Mutating a minibinder against the flagellar protein FliT

The target was flagellar protein FliT from Vulcanimicrobiota bacterium.

Target sequence: MLPSDSPARSAALAEIGALESSCAELEAALQEHDWERLDTAIGTARRITHALEKELEREDLDRDEAFDDFVRERLERIHAIRDRQIVRLSAYHEELGERLKTFVKFKAYARSIGANSIPPRRAGLDSQQ

Starting binder: MSRRRRWRRSPRGRAIRAELAKPRAEARRLRPILRGNKVISYAMLIQLFGLDPDGPAIRKLLA

Backbone model:
Amino acid sequence: MLPSDSPARSAALAEIGALESSCAELEAALQEHDWERLDTAIGTARRITHALEKELEREDLDRDEAFDDFVRERLERIHAIRDRQIVRLSAYHEELGERLKTFVKFKAYARSIGANSIPPRRAGLDSQQ
Amino acid sequence: MSRRRRWRRSPRGRAIRAELAKPRAEARRLRPILRGNKVISYAMLIQLFGLDPDGPAIRKLLA
Repeated sequence: MLPSDSPARSAALAEIGALESSCAELEAALQEHDWERLDTAIGTARRITHALEKELEREDLDRDEAFDDFVRERLERIHAIRDRQIVRLSAYHEELGERLKTFVKFKAYARSIGANSIPPRRAGLDSQQ
Repeated sequence: MSRRRRWRRSPRGRAIRAELAKPRAEARRLRPILRGNKVISYAMLIQLFGLDPDGPAIRKLLA
């Protein structure tokens, strides 16, 4: 049974729901490699967690063991998802590093064989800035 | 002792507070990773387009 009939419980449960939604936001940012969106989502999760902490420490919160167990289980589920997302992000960070090394090697090789290719430049447009 | 103090010291309260600490710790772990990803992405753009790595355009992007 969801304890949704008191204002203090409702506020806490709303913050947990928002934190669950932030997992979806983080997932979307990760799928798109949108680093700014990912950074924003992490900051949002921190703010929600801070607000939840304040709600859970209210003197007027009518809590019992069932409520505490429900909150803990949802938070554990949320953080299990986030742990998996962090593993994927770390793996991608390693991959990005390897791509840069390969790109640097390729560019150095092209220079060493005297390639006549010049990096694309919009000199007329860029020089006007 | 207040209800809040009893709860904070209880096994259930401690478990919840441990979960609440994770997003801050995660953000601290993730910040250098995200910065590294941005830097690597910008480095590739610099090399691909021949941009001056110390130029005003790159400084603006990294600010």

Nobody measured binding here; every structure and effect below was predicted computationally.

The first step changed L to A at binder position 30. With this mutation, contact with the target was predicted to strengthen greatly. L30, in the binder's second helix, had rested against the target's I42 and I86, while alanine only grazed I42 and L89. Nearby, the binder's R29 gained a salt bridge to the target's D83, and its I33 reached S90. Leucine may have been too bulky to let the helix settle. This became the current lead.

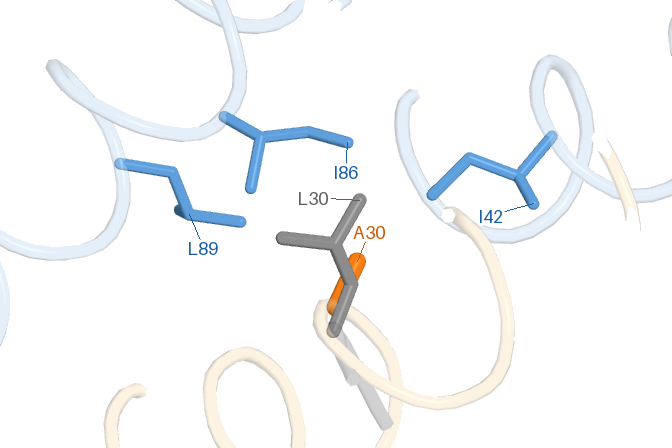
L30A beside target I42, I86 and L89, with the old side chain gray, the new one orange and target residues blue. Dashes in these pictures mark polar contacts in a single prediction; some don't hold up in repeat predictions, and the text doesn't count them.

Step two combined P to L at position 23, E to S at 26 and N to I at 37. Upon these mutations, the modeled complex formed more readily. Position 23 moved from the target's T49 to I78 and H79, and S26 gave up glutamate's salt bridge to target R82. I37 lost asparagine's hydrogen bond to target H93, but stayed against W35, H93 and L96 and added L89 and Y92. A nonpolar side chain plausibly suits that largely hydrophobic patch, and removing a proline may help the helix, though the credit could not be divided. All three were carried forward in the current lead.

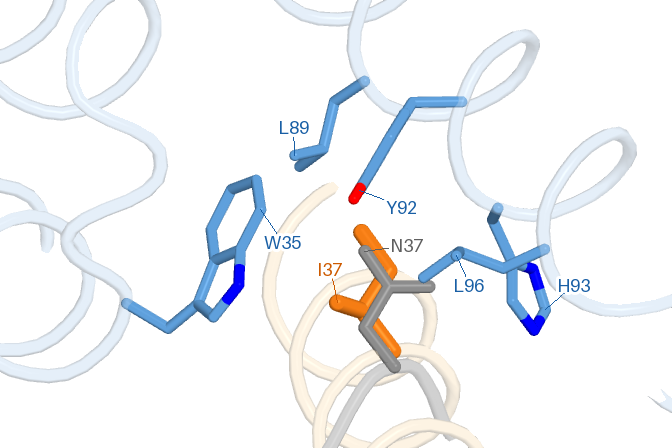
N37I among target W35, L89, Y92, H93 and L96.

Next came W to Y at position 7, R to K at 17 and L to H at 34. When these were modeled, the complex was greatly destabilized. W7, in the binder's first helix, had lain against the target's L56 and R63 and hydrogen bonded to D68. Tyrosine lost L56 and that bond, lying along R63, D64, E65 and D68 instead. K17 lost a faint contact with target E57, and H34 no longer met target L38. Lost hydrophobic contact at two separate sites could explain the drop, but this step did not separate them. The current lead stayed.

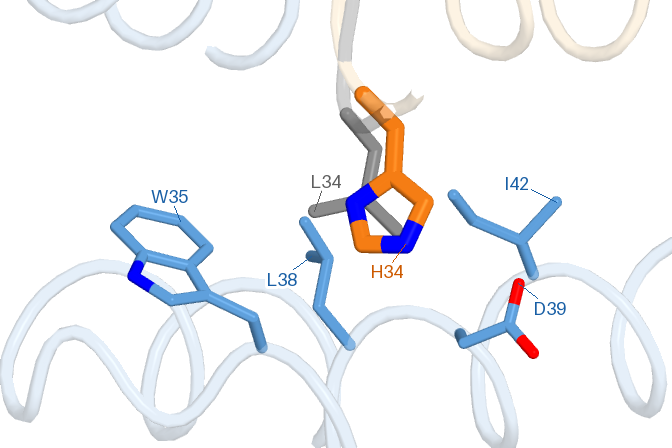
L34H near target W35, L38, D39 and I42.

Step four tried L to E at position 20, and contact with the target was expected to weaken. L20 had sat against the target's L52, E53 and L75. The binder now adopted a different pose, with E20 far away beside target F103 and forming a salt bridge to K107. A negative charge between two leucines and a glutamate was probably too costly for the original arrangement. The mutation was dropped.

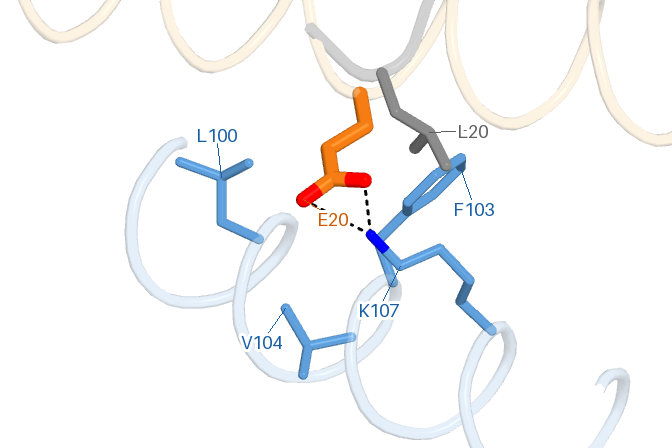
L20E near target L100, F103, V104 and K107, with the old binder laid onto the new pose.

Step five changed R to M at position 4, L to I at 20 and S to A at 26. Upon these mutations, the predicted complex formed less readily. The pose shifted, and none of the new side chains held a consistent contact. Position 4 lost its salt bridge to target E57, position 20 left target L52, E53 and L75, and position 26 lost an already marginal contact. Isoleucine branches closer to the backbone than leucine and may fit poorly here, but the other mutations confounded that reading. None was kept.

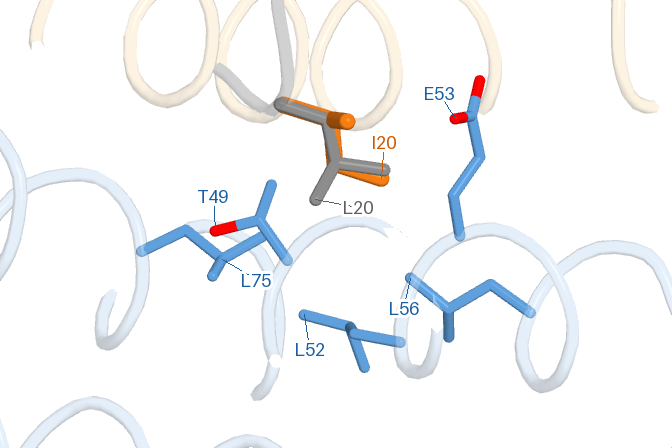
L20I with target T49, L52, E53, L56 and L75.

When L to H at position 34 was modeled alone, the complex was destabilized. Like leucine, histidine touched the target's W35, L38 and D39, and it even added a hydrogen bond to the W35 backbone. However, the binder's K38 lost its salt bridge to D39. The flat, polar ring seemed a poorer fit than leucine, and it was not kept. The drop was smaller than in step three, suggesting that the mutations at 7 or 17 had also contributed there.

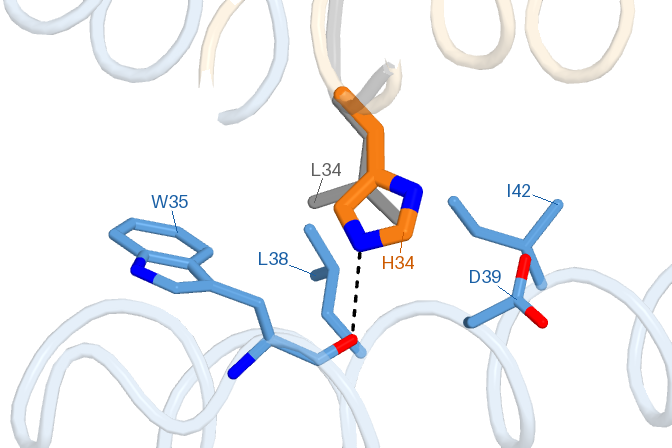
L34H beside target W35, L38, D39 and I42.

Step seven applied K to H at position 22, and contact with the target was predicted to stay about the same. Lysine had leaned on the target's H79. Histidine kept that contact and hydrogen bonded to H79 and D83. The binder's E19 also engaged H79, while its L23 let go of it. These changes may have offset one another, especially as exposed hydrogen bonds compete with water. The current lead retained K22.

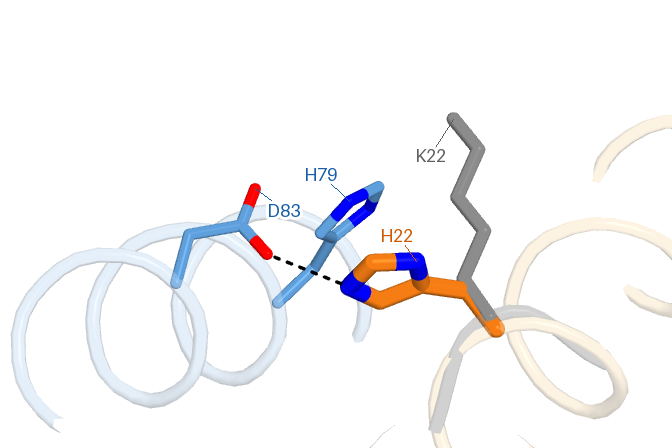
K22H next to target H79 and D83.

Upon mutation of I to A at position 16, the modeled complex formed far less readily. I16, early in the second helix, had fitted against the target's D68, V71 and R72, whereas alanine reached only R72. Farther off, the binder's S2 lost its hydrogen bond to target E59, and its R4 lost the salt bridge to E57. Isoleucine's bulk apparently anchored this whole end of the binder, so it stayed.

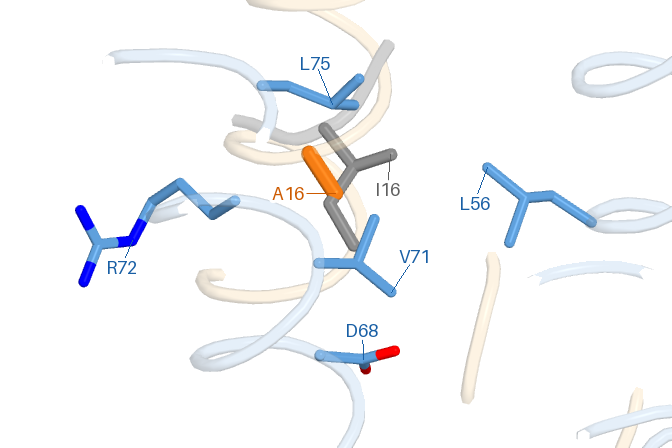
I16A with target L56, D68, V71, R72 and L75.

When I to V at position 37 was modeled, the complex was essentially unaffected. The shorter valine still met the target's W35, Y92 and H93 but no longer reached L89 or L96, while the binder's A30 came against target I86. A branched nonpolar side chain against the aromatic residues was seemingly enough. The current lead kept I37.

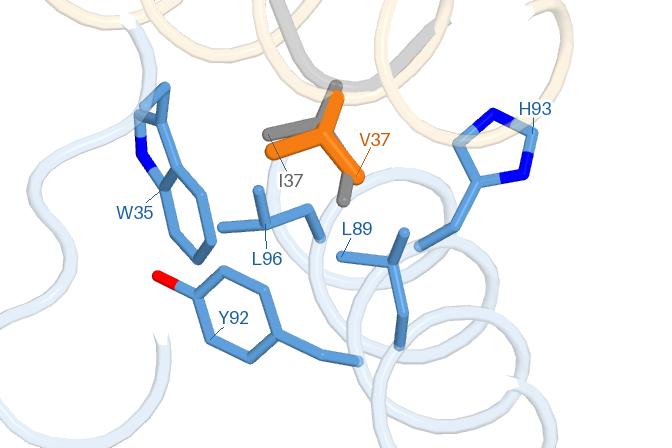
I37V among target W35, L89, Y92, H93 and L96.

Step ten applied R to N at position 4, R to N at 31 and L to Y at 48. Contact with the target was expected to persist roughly unchanged. N4 lost the salt bridge to target E57 but still touched it, and made a backbone hydrogen bond with E59. N31 gave up a salt bridge to target D39, though it also removed a positive charge near R46. Y48 lay against target F103, as leucine had. Neither salt bridge looked essential in this combination, and the current lead stood.

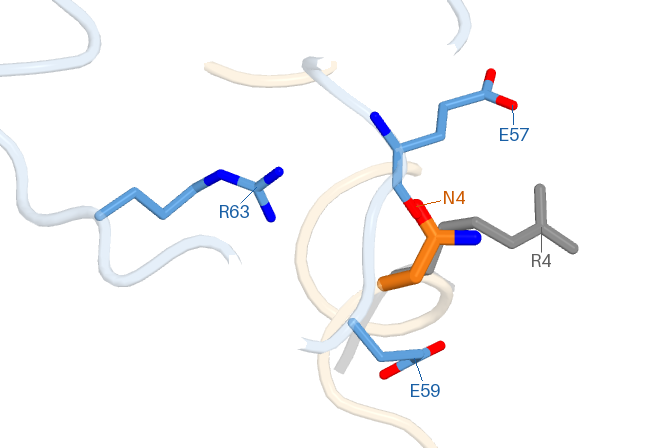
R4N near target E57, E59 and R63.

Upon mutation of R to K at position 31, the predicted complex formed about as readily. Lysine preserved both the salt bridge to target D39 and the contact with I42, without arginine's close approach to the like-charged R46. The binder's R29 lost touch with target I86. Either positive side chain appeared to serve here, and R31 remained.

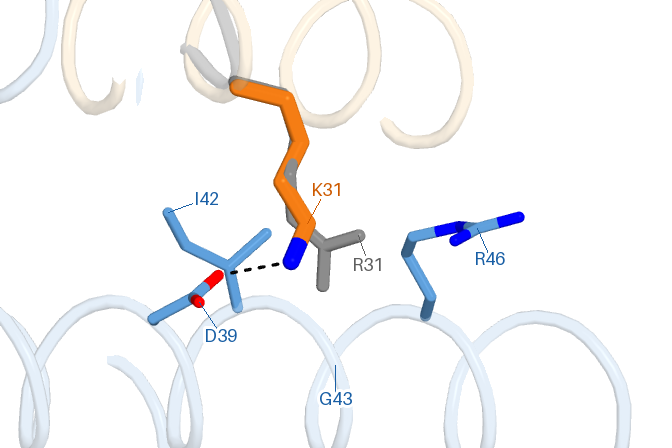
R31K with target D39, I42, G43 and R46.

Step twelve combined I to Y at position 16, L to R at 34 and I to P at 37. When these were modeled, the complex was severely destabilized. The binder could not be placed reliably, so there were no new contacts to interpret. The original residues had rested against target V71, L38 and W35, respectively, among others. A large ring, a charge and a helix-breaking proline could each have disturbed those fits. All three were discarded.

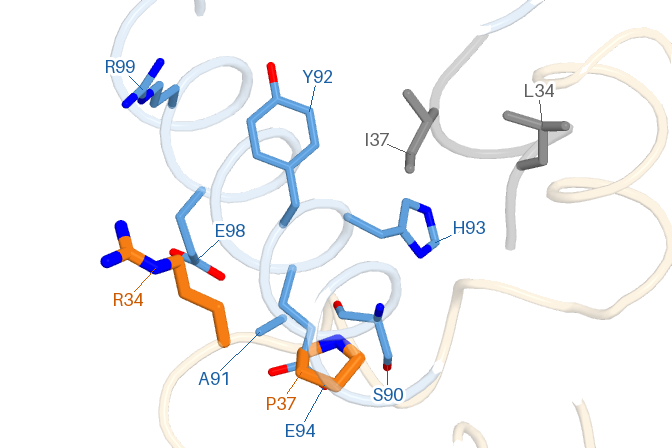
I37P and L34R, with the variant laid onto the earlier design's pose near target S90, Y92, H93, E94 and R99.

With W to M at position 7, R to Y at 17 and L to R at 20, contact with the target was predicted to weaken greatly. The binder took a different pose. M7 held none of tryptophan's contacts with target L56, R63 and D68, and Y17 found no lasting partner. R20 ended up against target F103, close to the like-charged K107. The displacement resembled step four, suggesting that position 20 tolerates neither charge, although losing W7 may also have mattered. The current lead was unchanged.

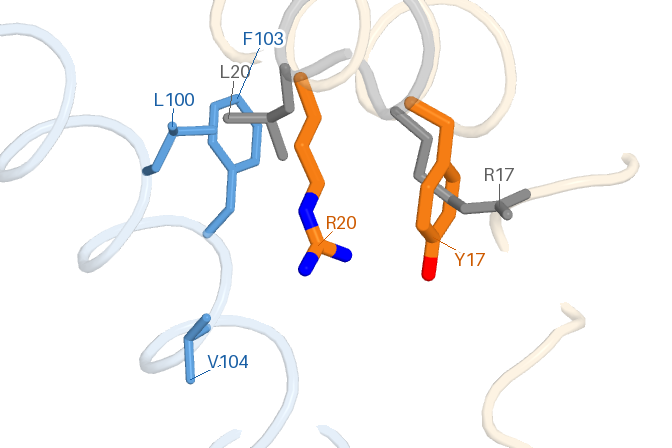
L20R and R17Y near target L100, F103 and V104, with the old binder laid onto the new pose.

Step fourteen changed K to R at position 22, L to H at 34 and I to V at 37. Upon these mutations, the modeled complex formed less readily. R22 stayed against target H79, and V37 again fell short of target L89 and L96. H34 repeated its hydrogen bond to the target's W35 backbone, and the salt bridge from binder K38 to target D39 disappeared again. Since valine alone had been neutral and histidine alone unfavorable, H34 was the likeliest cause. Nothing was carried forward.

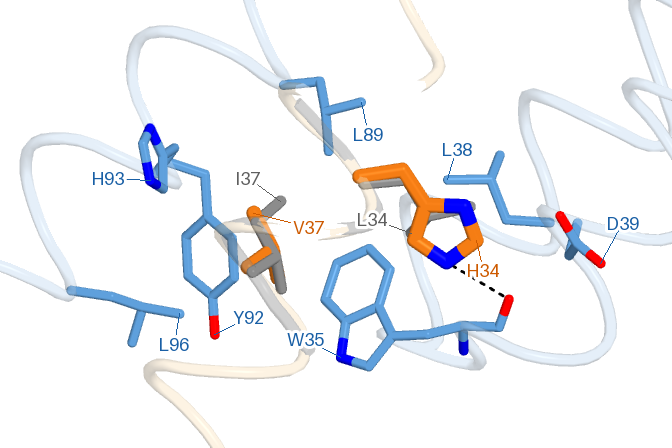
I37V and L34H with target W35, L38, D39, L89, Y92, H93 and L96.

When I to P at position 37 was modeled alone, the complex was destabilized. Proline made no sustained contact with the patch around target W35 and Y92. The binder's I33, K38 and I40 lost their contacts with target L89, D39 and L96, respectively, although its A30 and L34 gained I42. Proline lacks the backbone hydrogen a helix needs and probably distorted this stretch. It was dropped, and the milder loss suggested it explained only part of step twelve.

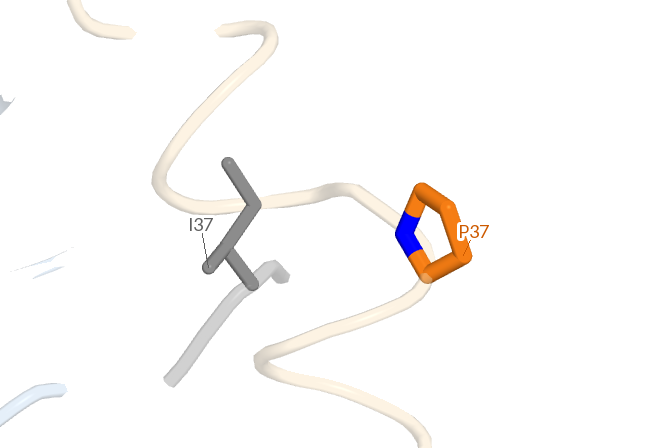
I37P, with the old binder laid onto the new pose and no target residue close enough to draw.

Step sixteen applied S to N at position 2, R to E at 8 and L to F at 34, and contact with the target was expected to weaken. N2 kept the hydrogen bond to target E59. E8 replaced a salt bridge to target E57 with a likely repulsion. F34 left target W35 and reached I42 and L89, while binder K38 once more lost its salt bridge to D39. Either the charge reversal or the larger ring could have been responsible. The current lead stayed.

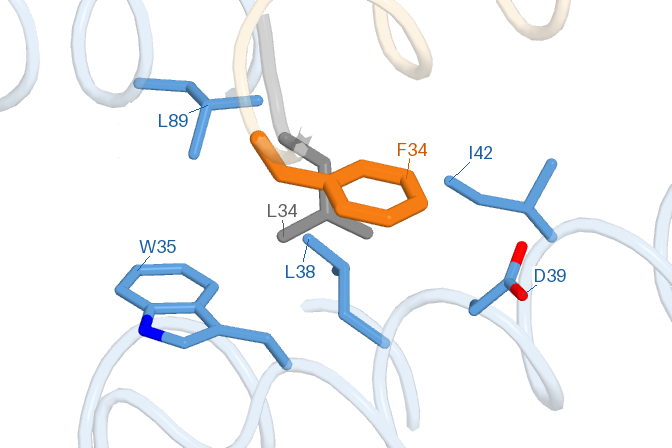
L34F among target W35, L38, D39, I42 and L89.

Step seventeen changed R to Q at position 12, R to H at 31 and I to V at 40. Upon these mutations, the predicted complex formed about as readily. Q12 lost the salt bridges to target E65 and D69, keeping only contact with D68. H31 merely brushed target D39 and I42, while V40 preserved the contacts with target L96 and L100. The lost salt bridges may have been too exposed to contribute much. The mutations were not adopted.

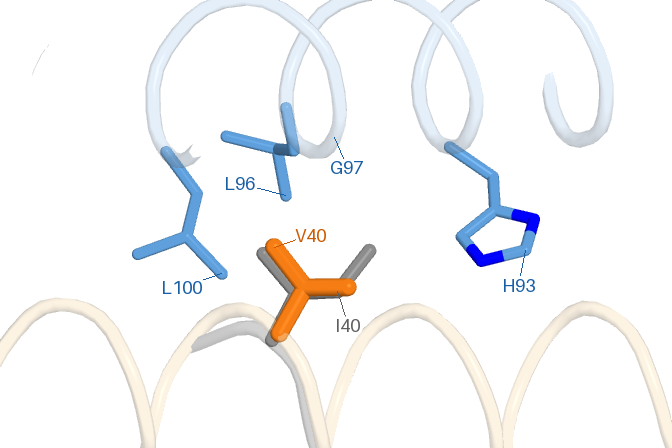
I40V with target H93, L96, G97 and L100.

The best design overall was the one from step two, carrying P23L, E26S, L30A and N37I. It was predicted to bind far better than the starting binder, with a confidently modeled interface.

Final binder: MSRRRRWRRSPRGRAIRAELAKLRASARRARPILRGIKVISYAMLIQLFGLDPDGPAIRKLLA

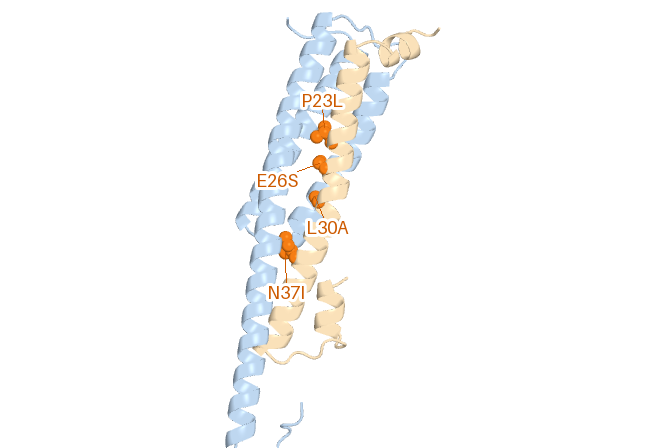
The final complex, with the target pale blue, the binder pale orange and the side chains that differ from the start as orange spheres.

For this target, the predictions favored well-fitted nonpolar side chains along the binder's second helix: isoleucine at 16 against target V71, leucine at 20 against L52 and L75, leucine at 34 against W35 and L38, and isoleucine or valine at 37 against W35, Y92 and H93. Position 30, facing target I42, did much better with alanine than leucine. Binder L23, S26, W7 and R8 were worth keeping, though they were only tested in combinations.

The predictions were more forgiving at binder positions 4, 12, 22 and 31, where gaining hydrogen bonds or losing salt bridges could make little difference, and they accepted valine at 40 and tyrosine at 48. They argued against shrinking 16 to alanine, putting a charge at 20, placing histidine at 34 or introducing proline at 37.